# A two-helix minibinder on the loops of 6-phosphogluconolactonase

A site made entirely of loops offers a helical binder no regular secondary structure to lie against. This one, on a Corynebacterium 6-phosphogluconolactonase, mixed proline rings with acidic side chains and backbone groups. The chemical problem was to cover the nonpolar patches while leaving the polar groups beside them with partners or access to water.

Target sequence: MPLETIKVQDLDAVIQRAANGIEQVLRSARQGSGLYQDGMARIVLTGGGAGIGTLQELARRGTDISNAHFFFGDERNVPSEHPDSNEGQARAALLEAAEIPEAQIHGMQLDGSAMQEAADAYEQAIKEFAPDGFDLHLLGMGGEGHINSLFPESSATAERERLVCPVEDSPKPPAQRVTLTLPAVALAQRVWLLVAGEEKAEAVRMLQAAVSPDQCPAAGAHGREETLLIVAENACT

Starting binder, 68 residues: LTEKERKEMQKELDINERHYDDFMEGFKMKLDEAGDDPEELDELEARFIKFMKFLARELQKVYNKYLA

This is the structural model for those sequences.
Amino acid sequence: MPLETIKVQDLDAVIQRAANGIEQVLRSARQGSGLYQDGMARIVLTGGGAGIGTLQELARRGTDISNAHFFFGDERNVPSEHPDSNEGQARAALLEAAEIPEAQIHGMQLDGSAMQEAADAYEQAIKEFAPDGFDLHLLGMGGEGHINSLFPESSATAERERLVCPVEDSPKPPAQRVTLTLPAVALAQRVWLLVAGEEKAEAVRMLQAAVSPDQCPAAGAHGREETLLIVAENACT
Amino acid sequence: LTEKERKEMQKELDINERHYDDFMEGFKMKLDEAGDDPEELDELEARFIKFMKFLARELQKVYNKYLA
């Protein structure tokens, strides 16, 4: 679906809009209107200020998130106990206090060792628990337009067959990561880019100009039914 | 320790060294970006302490597995 832009005041407004939308996705799934019609949503979570902030807001609201399988768009090659783990941060922000069963939390199970087996196993977990894709894929965006760990001109960004692949050379530390690919993002019904900060303004312009994914990986992100850019005013300069 | 066990222990120590090097690289960058902002500095301190506790637990696991 074509990109739709929703301009909001600031980061908190991005977070509020995303939290409202997640509540609607969860309600629809509970009522049998989710992708799988089994009462459960499949939601891909993202790290960063907007992604984790949205989970913290759901926790503050006391939102019932029990009817979802949770996945991660990328992960640093560290155990979940490492402070930089996306899974660890999501558990601390929401999933632990909500007592989400372990069977519903699909981490990449990285430990700092070789990543290819973990990437292959995560692709199998997606095929087992989300064979027809996701109800929702949440994304942040870097100042250069990266999403997940898909960076400009990276081989991972050029991937068109695999759903999950390792990244050895991320420009930001840590260099080693495992990421969902553009094909995996395209499995989602809804794709939401959550963007705030002046440092994102050039990437937002590139995204709205529909430059190639090689130049701006976020421009390759499309949901089957909906693609939203939820963007704060300070990133629209 | 057998030579196999010694090599396995060294691989685990090398992984923990990479965690340290990666964390310190990122921490140094964030520290420079924070300047004198007290909220950012407090958050960086908390993150540093959490990382050092993580690393200590990981090194304890290596000690217990191979040397205890």

All complexes described here were computer models, and every binding outcome was a prediction drawn from them, not a measurement.

Binder helix 1 began against the target's V78, G112–S113 and P173–P174, and helix 2 lay along the target loop from P79 to D84. Each variant made one swap in the baseline, the best design up to that point, and was compared with it.

## Helix 2 along the P79–D84 loop

F54Q put a polar amide in place of a helix 2 phenylalanine that rested against the target's P79, E81, H82 and P83. Predicted affinity fell sharply, and the variant could not be placed on the target with confidence. Proline rings pair well with aromatic faces, and flexible, polar glutamine was probably a poor substitute for that surface.

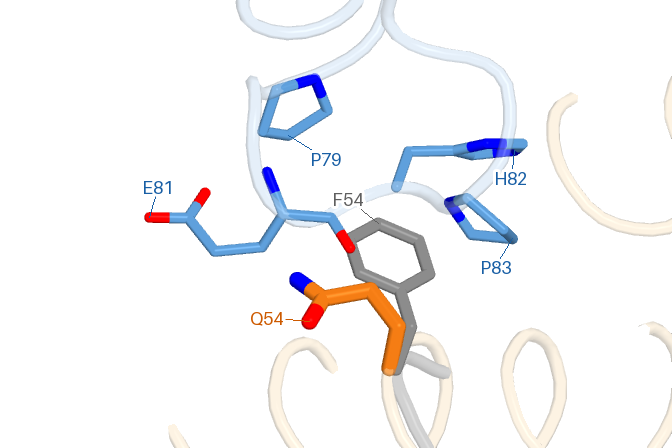
F54Q laid onto the baseline's pose, with the old side chain in gray, the new one in orange and target P79, E81, H82 and P83 in blue. The close-ups each come from a single predicted structure, whose polar contacts are dashed; some don't hold up in repeat predictions, and the text doesn't count them.

One turn earlier on the helix, K50R exchanged a lysine lying against the target's P83 for another positive residue. The result was a predicted loss. The arginine only grazed P83. Its broader guanidinium tip may have been harder to accommodate, though the contacts did not establish a cause.

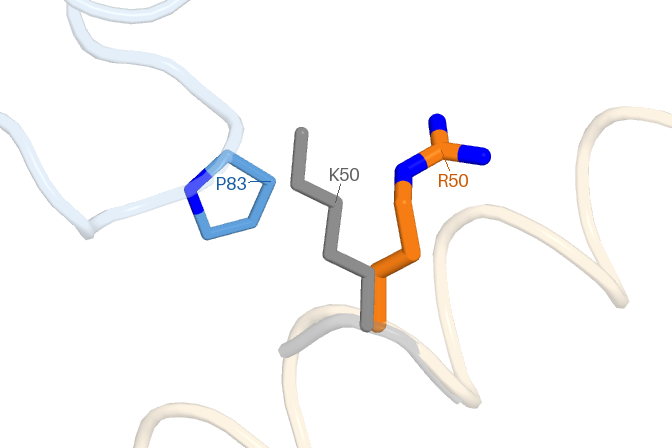
K50R beside target P83.

## The middle of helix 1

The binder's R18 donated a hydrogen bond to the backbone of target G112, and R18Q replaced it with a shorter, neutral donor. Predicted affinity fell. The glutamine kept no consistent contact with the target, which suggested that it lacked the reach to make the backbone bond.

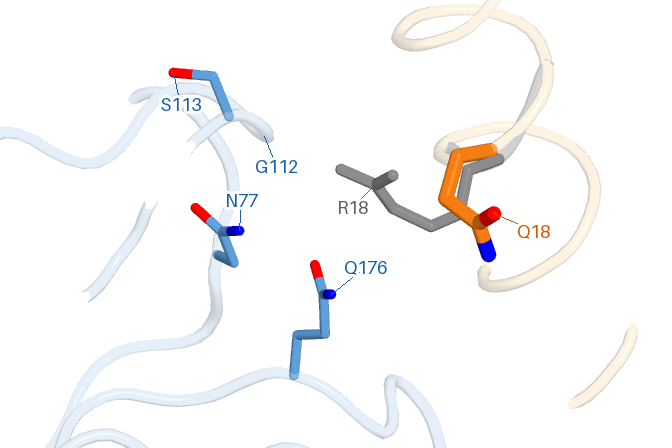
R18Q with target N77, G112, S113 and Q176.

F23V shrank a helix 1 residue that made only glancing contact with the target's D84. A large predicted loss followed, and no reliable binding pose emerged. So light a contact could hardly explain this. The phenylalanine may have supported the binder's own helix packing, and β-branched valine is also less favorable in a helix.

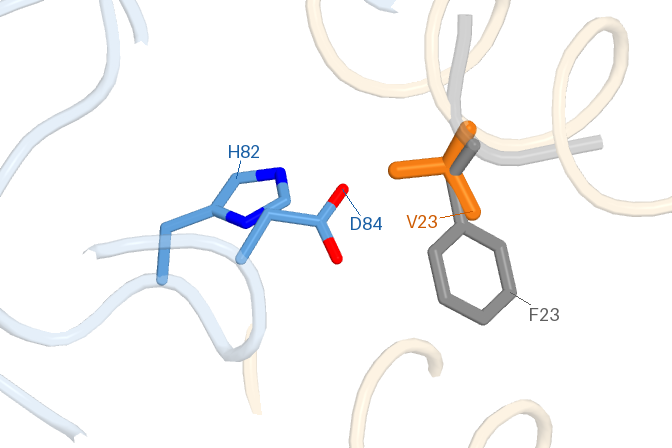
F23V near target H82 and D84.

## Positions facing the two proline-bearing loops

F54A cut the ring that covered target P79, E81, H82 and P83 down to a methyl group. This brought a steep predicted loss, with the binder's placement left uncertain. Alanine is nonpolar and suits helices, so the likely cause was the missing surface against the loop.

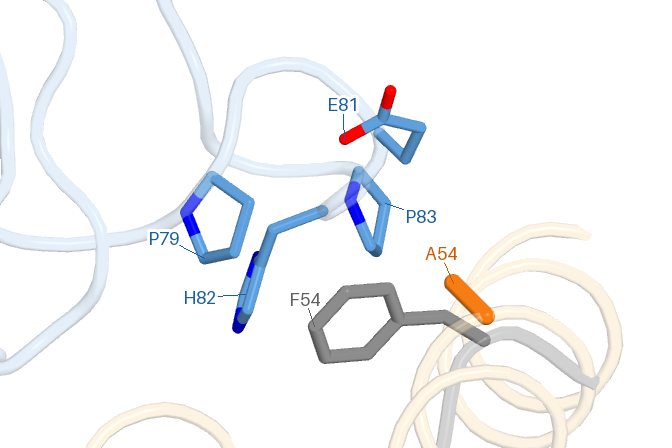
F54A laid onto the baseline's pose, with target P79, E81, H82 and P83.

G26Y added a large aromatic side chain on helix 1, where glycine had just brushed the target's P173. Predicted affinity dropped a long way, and the model settled on no dependable complex. A glycine at an interface can mark a point of close approach, and there may have been no room for a tyrosine.

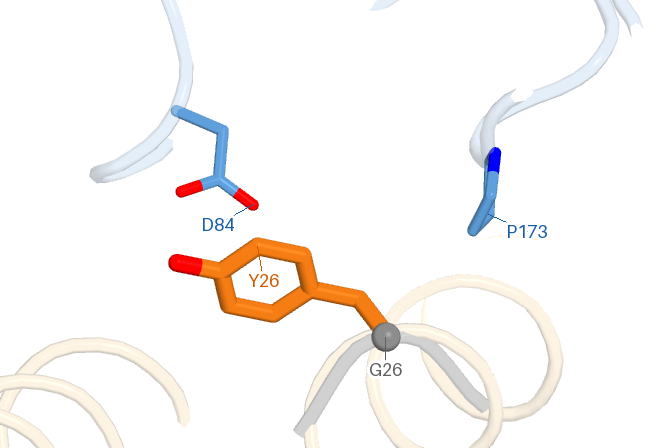
G26Y with target D84 and P173.

R18S put a short hydroxyl side chain in place of the arginine bonded to the target's G112 backbone. The predicted loss was large. Like glutamine, serine held no lasting contact with the target, presumably because it fell short of the loop. The contacts did not show why it fared worse than glutamine.

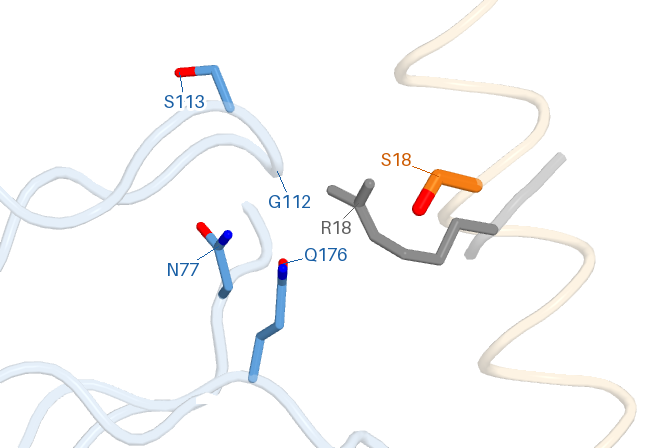
R18S with target N77, G112, S113 and Q176.

D22M replaced a helix 1 aspartate that sat against the target's P174 with a longer, nonpolar residue. Predicted affinity fell heavily. With no trustworthy pose, the cause remained open: methionine may have crowded the space, or the carboxylate may have helped organize neighboring binder side chains.

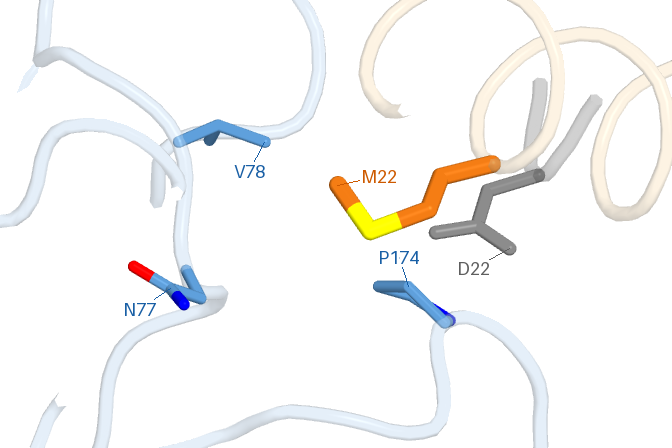
D22M with target N77, V78 and P174.

F54M offered target P79, E81, H82 and P83 a flexible hydrophobic chain in place of the phenyl ring. It too gave a large predicted loss and an unresolved pose. Methionine preserves much of phenylalanine's bulk and nonpolar character, so the flat, rigid shape of the ring probably mattered as well.

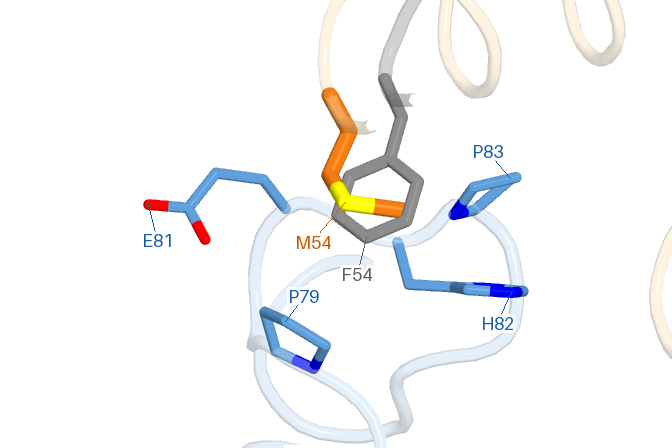
F54M with target P79, E81, H82 and P83.

## Around the target's V78, G112 and H82

H19W enlarged a helix 1 histidine whose only packing partner was the target's V78. Predicted affinity rose sharply, and the variant became the baseline. The tryptophan kept V78, extended over P79, D111 and G112, and formed a hydrogen bond to the backbone of N77. The indole seemed to suit this mixed surface because it combines a broad face, here spanning two loops, with an NH able to pair with a backbone carbonyl.

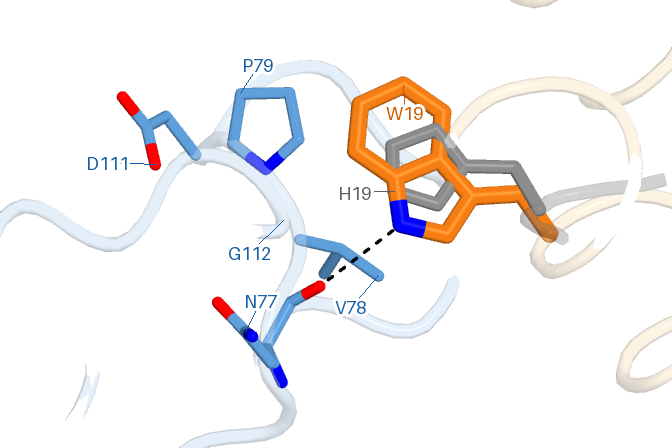
H19W with target N77, V78, P79, D111 and G112.

In the new baseline, binder R18 still bonded to the G112 backbone, and it also lay against the target's Q176 and hydrogen-bonded to it. R18I substituted a branched hydrocarbon, and predicted affinity fell. Isoleucine made no stable target contact. It has neither arginine's length nor its hydrogen-bond donors, which likely accounted for the loss.

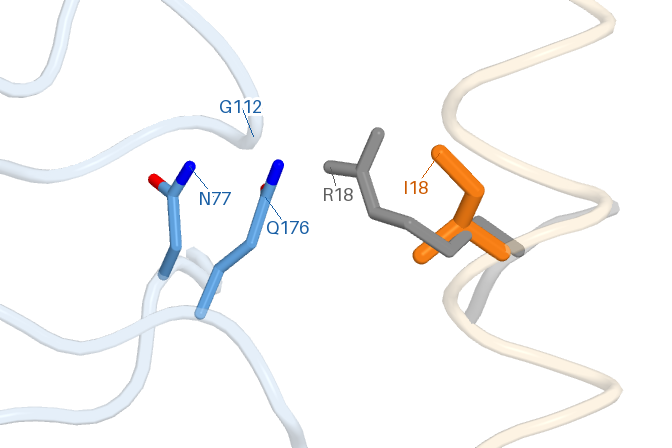
R18I with target N77, G112 and Q176.

On helix 2, F51Y added a hydroxyl to a ring that packed against target H82 and P83. Predicted affinity was essentially unchanged, so the baseline kept phenylalanine. The tyrosine met the same two residues and gained no hydrogen bond to the target. The shared ring apparently did the work in both cases.

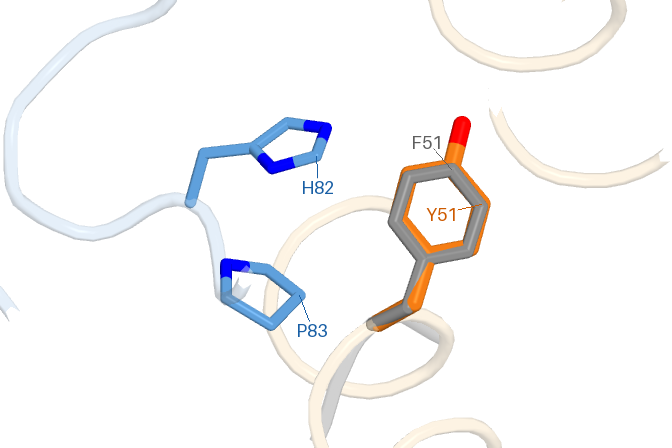
F51Y with target H82 and P83.

R18A trimmed away the side chain that engaged target G112 and Q176. The outcome was a predicted loss, and alanine had no persistent target partner. Polar and nonpolar replacements had both given up the arginine's contacts, pointing to a need for length and hydrogen bonding together.

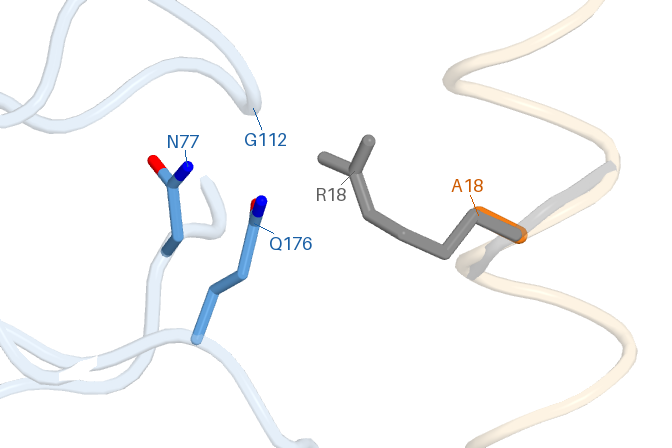
R18A with target N77, G112 and Q176.

## Helix 2 at P83 and its neighbors

R47Y exchanged a helix 2 arginine, salt-bridged to the target's D84, for a neutral aromatic residue. It gave a predicted gain and joined H19W in the baseline. The tyrosine hydrogen-bonded to D84 and packed against both P83 and D84. Salt bridges near solvent often contribute modestly, so keeping a polar partner for the carboxylate while adding a ring against the proline was plausibly the better trade.

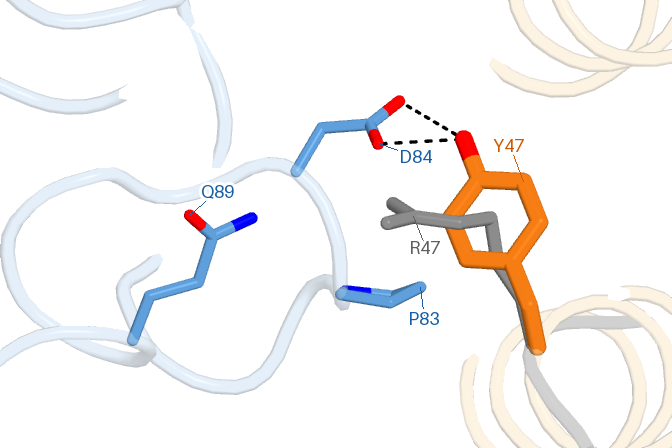
R47Y with target P83, D84 and Q89.

K50G removed the lysine side chain that lay against target P83. Predicted affinity held about level, and the swap was not carried forward. Glycine retained only a faint contact with P83, so the lysine's packing appeared to add little in this baseline. That made the earlier predicted loss with arginine hard to attribute to weaker P83 contact alone.

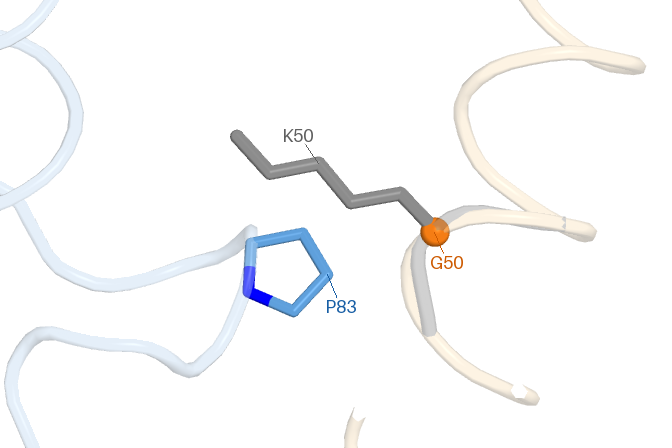
K50G beside target P83.

F54T placed a small, hydroxyl-bearing residue where phenylalanine spanned target P79, E81, H82 and P83. Predicted affinity fell. The threonine packed against E81 and H82 and bonded to the E81 backbone but lost both prolines, while binder E58 moved into contact with P79. The new contacts apparently did not make up for the ring. The loss was milder than with the other F54 swaps, but those were made before H19W and R47Y, so threonine was not necessarily the better substitute.

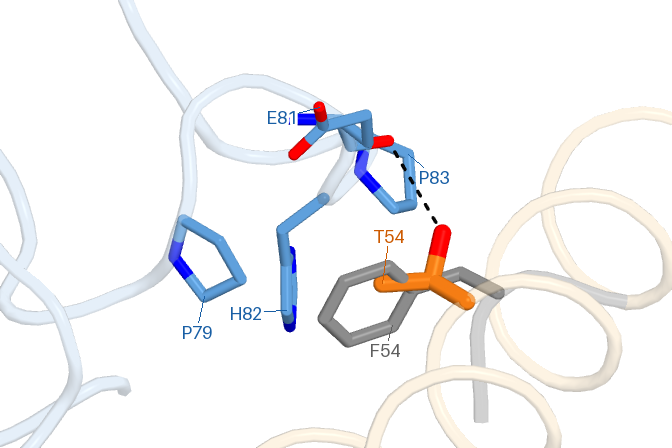
F54T with target P79, E81, H82 and P83.

## The resulting complex

The best design was H19W/R47Y. It had a confidently modeled interface and a large predicted gain in affinity over the starting binder.

Final sequence: LTEKERKEMQKELDINERWYDDFMEGFKMKLDEAGDDPEELDELEAYFIKFMKFLARELQKVYNKYLA

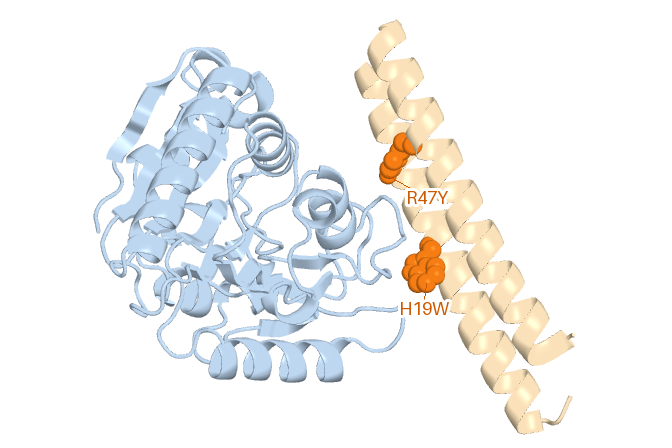
The whole final complex, with the target in pale blue, the binder in pale orange and the changed side chains, W19 and Y47, as orange spheres.

## What the site favors

The predictions favored aromatic rings along the target's V78–D84 stretch, with a hydrogen-bonding group where a partner was within reach. At binder position 19 that meant tryptophan, bridging two loops and bonding to the N77 backbone. At 47 it meant tyrosine, covering P83 and bonding to D84. Position 54 preferred phenylalanine across P79 and P83 to every nonaromatic residue tried, and 51 accepted phenylalanine or tyrosine.

On helix 1, the models favored arginine at 18, long enough to reach the target's G112 backbone and Q176. They also supported keeping D22, F23 and G26, although each was tested with only one substitute. Binder I15, against target G112 and S113, and binder E25 and M29, against target P173, completed the interface but were never varied. Position 50 tolerated glycine in place of lysine.

The predictions argued against losing the ring at 54 or 23, shortening the side chain at 18, adding bulk at 26, and placing methionine at 22 or arginine at 50. Sparse target contact, as at 23 and 26, was no assurance that a position was free to change.